Substitutions in a minibinder directed at the endopeptidase MepS

The target was murein DD-endopeptidase MepS/murein LD-carboxypeptidase from Flavobacteriales: MKMRVLNKKIKVKQLSLVLVASLFLVSCGSTKNVSSRKNTGTKTVAKSENLRILESNFDGRVSKSMSDILKDAEKYIGTPYKFGGNTSSGFDCSGFTVKVFQENDYQLPRRSLDQAATGKKIDIKEVKPGDLLFFATAGGSRVSHVGIVHDIGSNGEIKFIHASTSKGVMISSLNDKYWNKAYLHAQRVL

The starting design was a 63-residue minibinder: DKLYKIYIYAQKIQIYKQKLRIIDILMEQNKGNKTIEDELDYEQYYSDHFIQYYKELIYDLLK

Modelled complex:
């Protein structure tokens, strides 16, 4: 794997210098923050508790290929997160999906943004185990995180296995406030 | 303490969000330059990682 450590260090220094200058300018001109706080109703618990309904109607059988993918994914539960990682010593989110799918003879792009353009877009009601879920975890609408649908409950609850930045490989739910708010779309690559 | 940690993590998130705003500007200014676009794409991915990391830490403290 090609490491970009040297370019990263050089780029970080240059971008950090520019960011410091931008902080002074942006902070002085940031009138939007004051106006946003005037929307007092938007800070209520009701907004944070208005979860989107992200449920699947899937009630079918998991295919052998999907079952094999999920078994391989489960082997890595508890593996720590490692930025740029794609081995059992540590994963980032898209490195985890690359490893699991590669073990099942499917090649995914390395970055979650590129994975999000792979395969067929799937409506949330039609997702099934093995589908990929994509998230915007840094704000806005840009894909920055990916997970694999692990199981769908009888009530339609969608659970996914992924490499969490703080906890490593784990199973989470789209009913969790954090992941529900971050969800963007699903892709089927098999 | 918990409140101090949340304050520090929020500060770090703000720094990376400002970095992302500058990256967006630089991407627009350097459209068509693949070498610069690839490096900006990497810095964007790096910044997204740290925003997500500190957000998850705050979320866990607030549970």
């Amino acid at each position: 794997m090609k490491m970009r450590v040297l370019n990263k260090k050089i780029k970080v220094k240059q971008l950090s210098l520019v960011l410091v200058a931008s902080l002074f300018l942006v902070s002085c001109g940031s009138t939007k923050n004051v106006s946003s706080r005037k929307n007092t109703g938007t800070k209520t618990v009701a907004k944070s508790e208005n979860l989107r309904i992200l449920e699947s109607n899937f009630d079918g059988r998991v295919s052998k290929s999907m079952s094999d993918i999920l078994k391989d994914a489960e082997k890595y539960i508890g593996t720590p997160y490692k930025f740029g990682g794609n081995t059992s010593s540590g994963f980032d989110c898209s490195g985890f999906t690359v490893k699991v799918f590669q073990e099942n003879d499917y090649q995914l792009p390395r970055r979650s943004l590129d994975q999000a353009a792979t395969g067929k877009k799937i409506d949330i009601k039609e997702v099934k185990p093995g589908d990929l879920l994509f998230f915007a975890t840094a704000g806005g609408s840009r894909v920055s995180h990916v997970g694999i649908v692990h199981d769908i409950g009888s009530n339609g609850e969608i659970k996914f296995i992924h490499a969490s930045t703080s906890k490593g490989v784990m199973i989470s739910s789209l009913n969790d406030k954090y992941w529900n708010k971050a969800y963007l779309h699903a892709q089927r690559v098999l | 303490d918990k409140l101090y940690k949340i304050y520090i993590y929020a500060q770090k998130i703000q720094i990376y969000k400002q970095k992302l705003r500058i990256i967006d500007i630089l991407m627009e200014q350097n459209k068509g330059n693949k070498t610069i676009e690839d490096e900006l794409d990497y810095e964007q991915y790096y910044s997204d990682h740290f925003i997500q990391y500190y957000k998850e830490l705050i979320y866990d403290l607030l549970k």

Binding was never measured, and all structures and outcomes described here are computational predictions.

Variant Ala10→Ser/Lys55→Phe was predicted to bind better than the starting design. On the binder's second helix, Lys55 had lain against target Tyr178 and hydrogen-bonded to the backbone of target Thr137. Phe55 kept only the tyrosine contact, which an aromatic ring plausibly suited. As the pose shifted, binder Gln52 also reached Tyr178, while binder Tyr59 exchanged a hydrogen bond to target Asp176 for contact with target Lys177. Position 10, on the first helix, made no lasting contact, although its contribution could not be excluded. This design became the reference, the best so far and the basis for further substitutions.

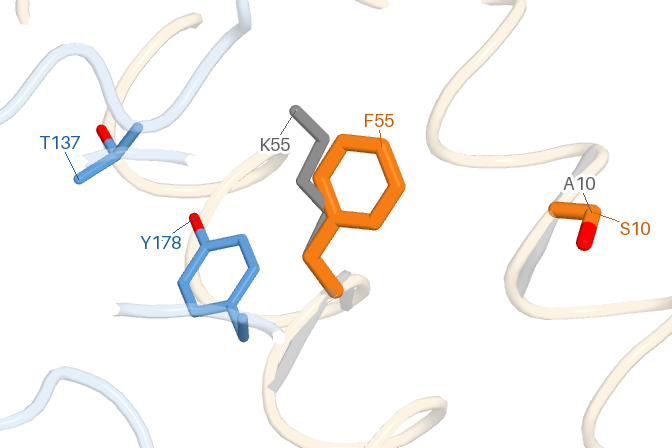
Lys55→Phe/Ala10→Ser near target Thr137 and Tyr178, with the old binder laid onto the new pose, old side chains gray, new ones orange and target residues blue. Each close-up shows one of several predicted models, with close polar atoms joined by dashes; the description keeps to bonds found in a majority of the models.

The design Leu3→Ile/Asp48→Glu/Phe55→Lys was a large predicted regression from the reference. Position 3 stayed off the interface, and Glu48 preserved the salt bridge to target Arg142 while reaching target Ala138. Lys55 still met target Tyr178, but the contacts recently gained by binder Gln52 and Tyr59 disappeared. Removal of the ring was a plausible cause, though it was not tested alone.

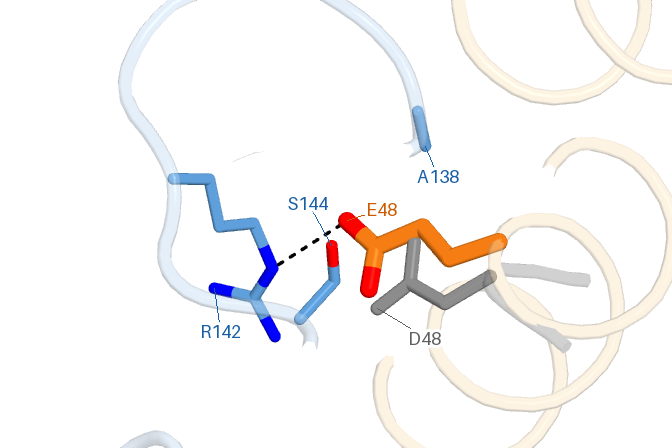
Asp48→Glu beside target Ala138, Arg142 and Ser144.

The computed effect of Lys19→Asn/Leu57→Val/Asp60→Leu on binding was strongly detrimental. In the reference, Lys19 rested on target Leu19, Leu57 grazed target Ser166, and Asp60 formed a salt bridge with target Lys167. Leucine could not supply that charge pair, but the variant could not be placed reliably, so the cause remained uncertain.

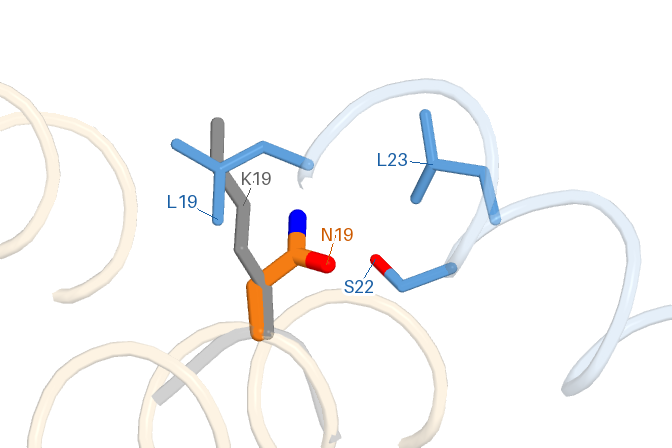
Lys19→Asn overlaid on the reference pose, with target Leu19, Ser22 and Leu23.

Given Tyr7→Ile/Leu40→Met/Ile51→Ser, the binder was expected to bind far worse. Tyr7 had contacted target Lys38, Leu40 had brushed target Leu15, and Ile51 had covered target Ala138. No dependable complex emerged. A small polar serine may have been a poor partner for the alanine's methyl group.

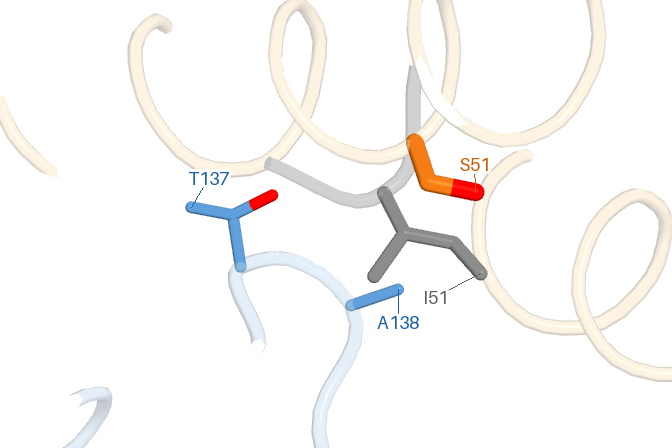
Ile51→Ser beside target Thr137 and Ala138.

Following Lys19→Leu/Ile51→Gln/Glu56→Asn, the modelled complex was much less stable, and its geometry was unresolved. Glu56 had hydrogen-bonded to target Ser164, Thr165 and Ser166, including the backbone of the latter two, while lying against target Tyr178 and Trp179. The shorter, neutral asparagine probably could not sustain this network, although the other substitutions also altered side chains touching target Leu19 and Ala138.

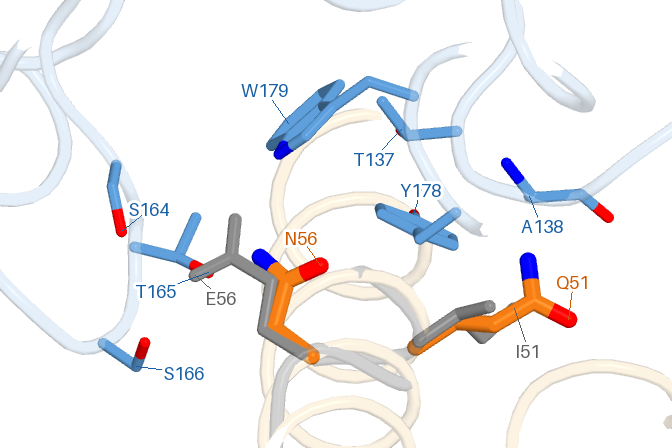
Glu56→Asn/Ile51→Gln overlaid on the reference pose, with target Ala138, Ser164, Thr165 and Ser166.

Owing to Glu56→Phe/Tyr59→Trp, the predicted complex weakened greatly, leaving no trustworthy pose. Phenylalanine had no side-chain oxygen to accept hydrogen bonds from target Ser164, Thr165 and Ser166. Tryptophan added bulk where Tyr59 had met target Lys177 and Tyr178, but its separate effect was unknown.

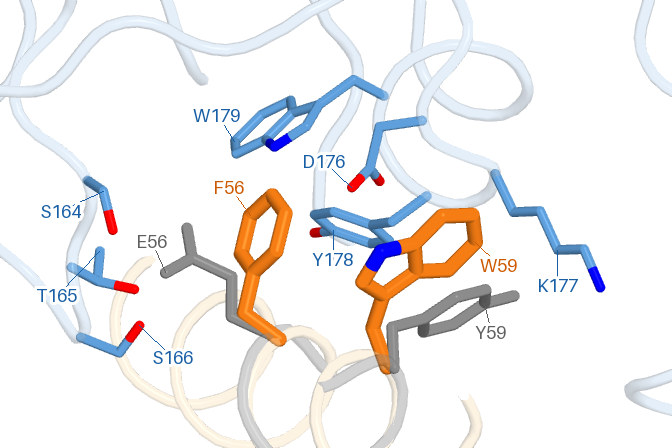
Glu56→Phe/Tyr59→Trp overlaid on the reference pose, with target Ser164 to Ser166, Lys177 and Tyr178.

Variant Tyr7→Arg/Phe55→Tyr behaved in the prediction much like the reference, which was retained. Position 7 lost its contact with target Lys38, while Tyr55 lay against target Tyr178 as phenylalanine had. This suggested that the Lys38 contact was dispensable and that either ring served at position 55.

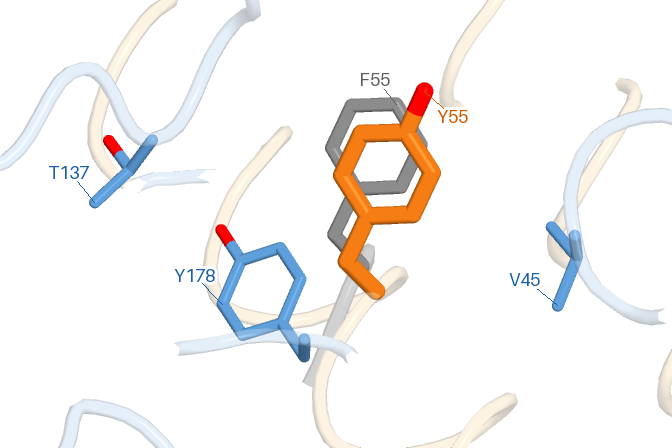
Phe55→Tyr with target Val45, Thr137 and Tyr178.

The design Tyr7→Gln/Asp60→Tyr brought essentially no predicted change and was not carried forward. Gln7 also released target Lys38, and Tyr60 leaned on target Lys167 in place of the salt bridge. That charge pair therefore seemed replaceable, although new contacts with target Lys11, Leu15 and Leu19 in the shifted pose may have compensated.

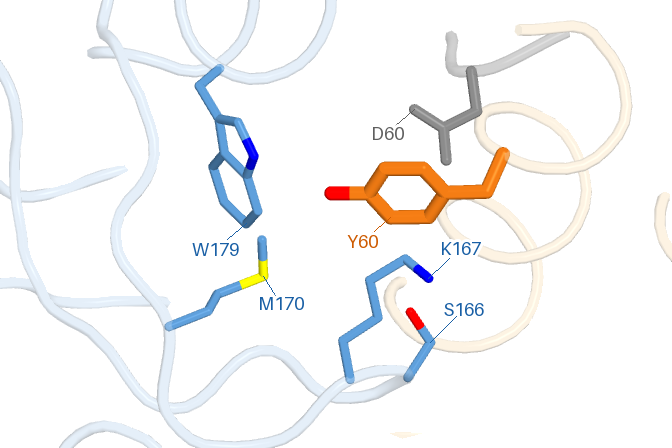
Asp60→Tyr with target Ser166, Lys167, Met170 and Trp179.

The effect of Lys17→Trp/Gln52→Ser/Glu56→Leu on predicted binding was severely unfavorable, and the binder's placement became uncertain. Lys17 had only skimmed target Ala138, whereas Gln52 had hydrogen-bonded to target Thr137 and His145. Shortening residue 52 while making residue 56 nonpolar probably undermined neighboring polar anchors on the same helix face.

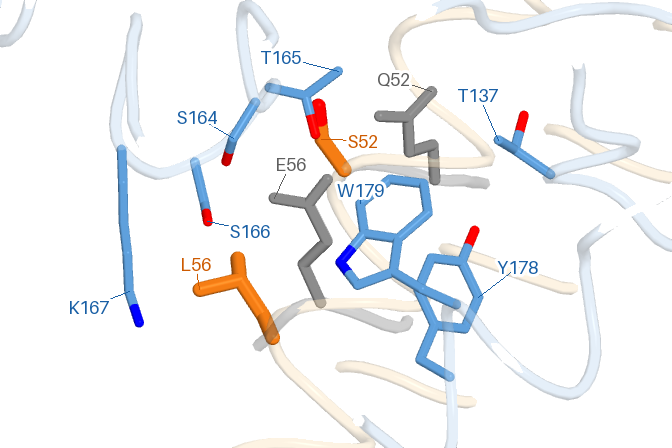
Glu56→Leu/Gln52→Ser overlaid on the reference pose, with target Thr137, Ser164 to Ser166 and Tyr178.

With Gln14→Ile/Tyr59→Met, the binder was expected to bind worse. Ile14 gained only a glancing contact with target Leu23. Met59 scarcely reached target Tyr178, whereas tyrosine had rested on both it and Lys177, and binder Gln52 lost its hydrogen bond to target Thr137. A flexible chain apparently covered this surface less well than a flat ring.

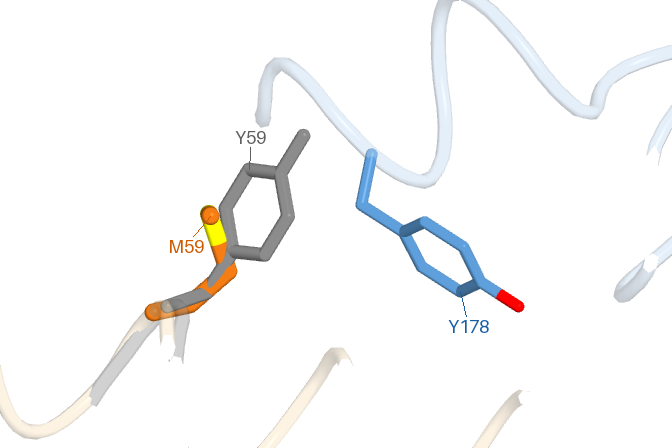
Tyr59→Met beside target Tyr178, with the old binder laid onto the new pose.

After Gln52→Ser/Tyr53→Ser, the complex was computed to be far less stable. Ser52 still hydrogen-bonded to target Thr137 but no longer reached His145, Thr165 or Tyr178. Ser53 hydrogen-bonded to target Thr165 but lacked the tyrosine's contact with Ser166. The pose moved, and binder Tyr42 and Tyr45 left target Phe83. Side-chain size thus appeared to matter at one or both substituted positions.

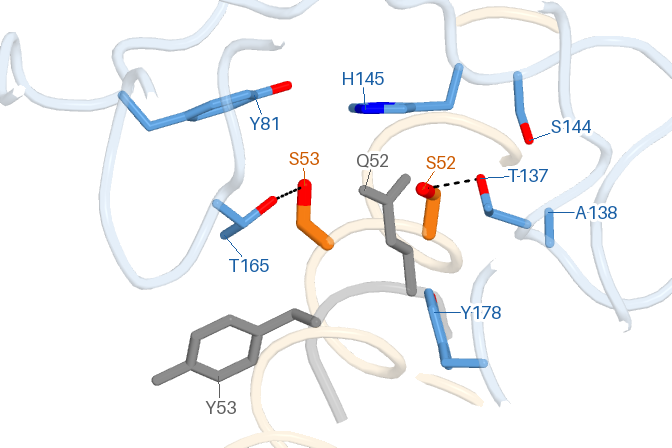
Gln52→Ser/Tyr53→Ser with target Thr137, His145, Thr165 and Tyr178.

As a result of Ile23→Arg/Glu39→Arg/Glu56→Gly, the modelled complex weakened sharply and had no well-defined arrangement. Ile23 had made no persistent contact, and Glu39 had only grazed target Val12. Glycine was the likeliest cause, since it removed the carboxylate that engaged target Ser164 to Ser166 and generally destabilizes helices.

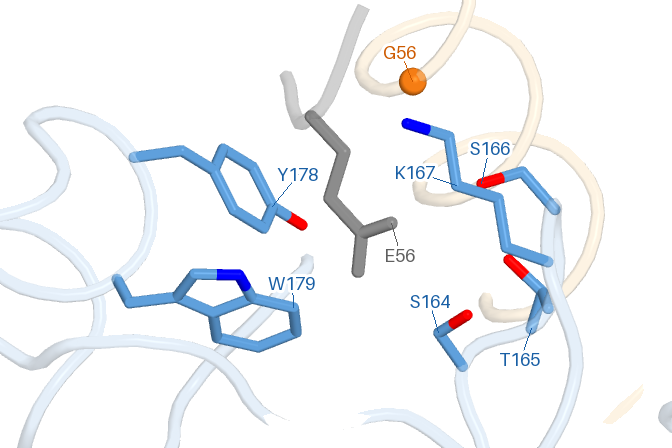
Glu56→Gly with target Ser164 to Lys167, Tyr178 and Trp179.

Variant Gln18→Lys/Tyr45→Arg behaved as an improved binder in the prediction and became the reference. Position 18, previously free, now lightly touched target Ser30. Arg45 kept the tyrosine's contact with target Phe83, gave up its hydrogen bond to target Asp92 and settled against target Arg111. Arginines can stack through their flat guanidinium groups, which may have offset the repulsion between like charges, but the contacts did not clearly explain the gain.

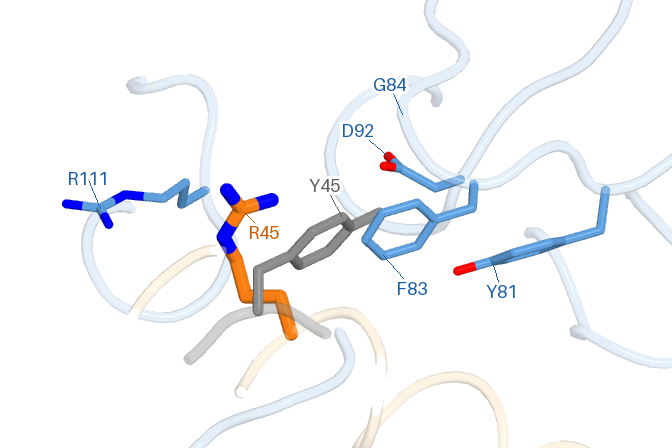
Tyr45→Arg with target Phe83, Asp92 and Arg111.

The design Arg45→Ile/Tyr53→Asp/Glu56→Ala represented a steep predicted decline from the new reference and yielded no credible pose. It replaced the side chains lying on target Phe83, Arg111, Thr165 and Ser166 with smaller ones. As with every other replacement of binder Glu56, lost hydrogen bonds offered an explanation, although that residue was never changed alone.

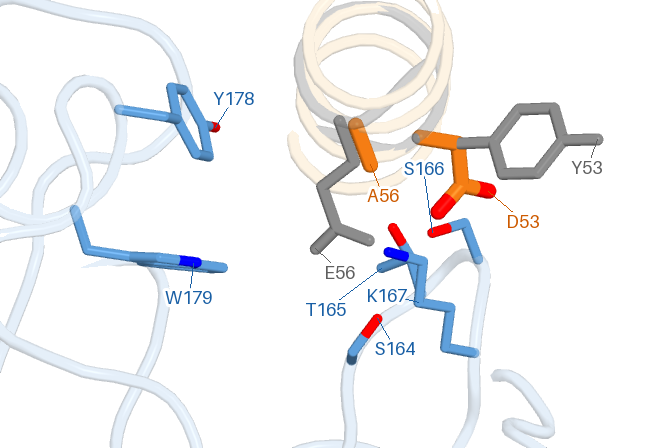
Glu56→Ala/Tyr53→Asp overlaid on the reference pose, with target Ser164 to Lys167, Tyr178 and Trp179.

The modelled effect of Ile22→Tyr/Gln44→Tyr/Arg45→Phe was highly detrimental. Tyr22 and Tyr44 maintained contact with target Val26 and Arg142, respectively, while Phe45 kept target Phe83 and traded Arg111 for Ser144. In the shifted pose, the salt bridge to target Arg142 passed from binder Asp48 to Asp41, binder His49 left target Thr165, and binder Glu56 left target Trp179. These losses may have outweighed the new hydrogen bonds from binder Asp48 to target Thr137 and Ala138.

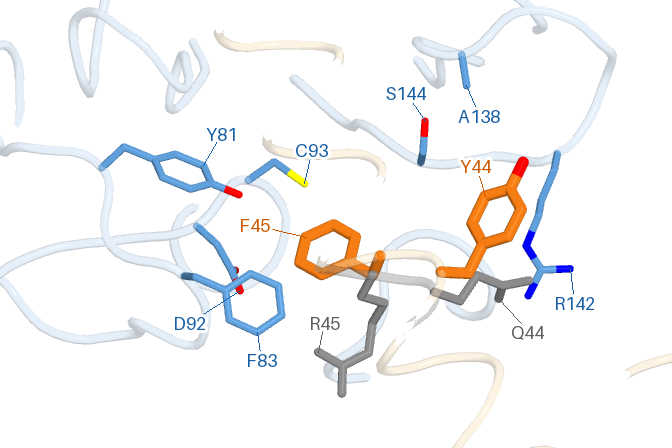
Arg45→Phe/Gln44→Tyr with target Phe83, Arg142 and Ser144.

Given Glu39→Lys/Asp48→Glu/Tyr59→Phe, the binder was expected to bind better, and all three substitutions were kept. Position 39 had no stable contact before or after. Glu48 retained the salt bridge to target Arg142 and the contact with Ser144, and its longer chain also lay against target Ala138 and Arg142. Phe59 held target Lys177 and Tyr178, suggesting that the hydroxyl was unnecessary. No substitution could be credited alone, particularly as Glu48 had also appeared in a much poorer design.

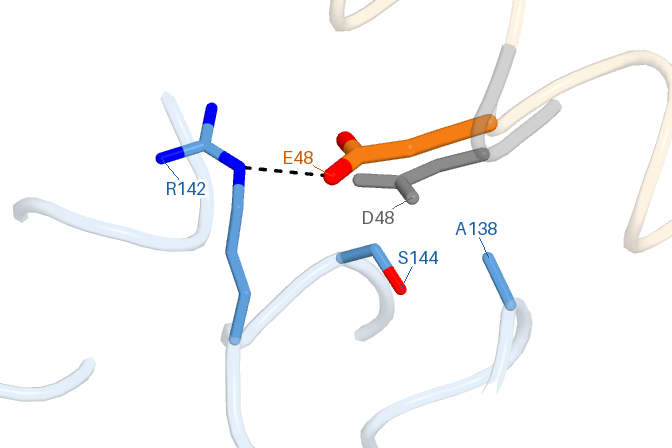
Asp48→Glu with target Ala138, Arg142 and Ser144.

This last design was the best overall and was predicted to bind far better than the starting design: DKLYKIYIYSQKIQIYKKKLRIIDILMEQNKGNKTIEDKLDYEQRYSEHFIQYYFELIFDLLK

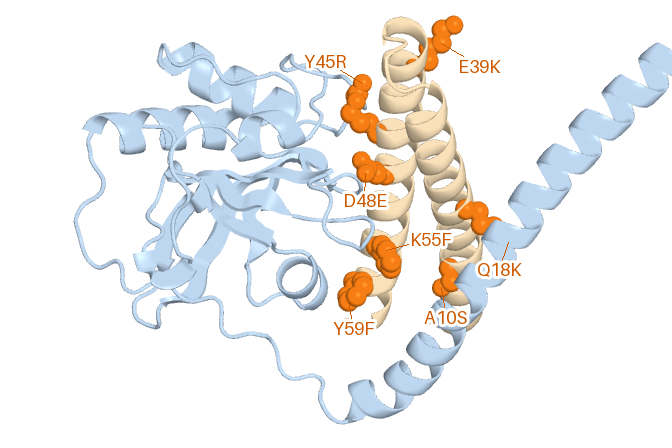
The whole final complex, with the target pale blue, the binder pale orange and side chains that differ from the start as orange spheres.

Taken together, the predictions favored an interface carried by the binder's second helix, from residue 41 to 60. At its polar center, they favored Glu56 for hydrogen bonds to target Ser164 to Ser166, and Gln52 for reaching target Thr137 and His145. Around these they favored rings: phenylalanine or tyrosine at positions 55 and 59 against target Tyr178, and Tyr53 against target Thr165 and Ser166. Binder Tyr42, Tyr46 and His49 covered target Phe83 but were never varied.

The preferred design also placed Arg45 on target Phe83 and Arg111, and the nonpolar Ile51 on target Ala138. Its acidic residues at 41, 48 and 60 paired with target Arg111, Arg142 and Lys167, respectively, although tyrosine appeared tolerable at 60. With the caveat that substitutions were always made in combination, the predictions argued against replacing binder Glu56, shrinking residues 52 and 53, making residue 51 polar, or removing the rings at 55 and 59.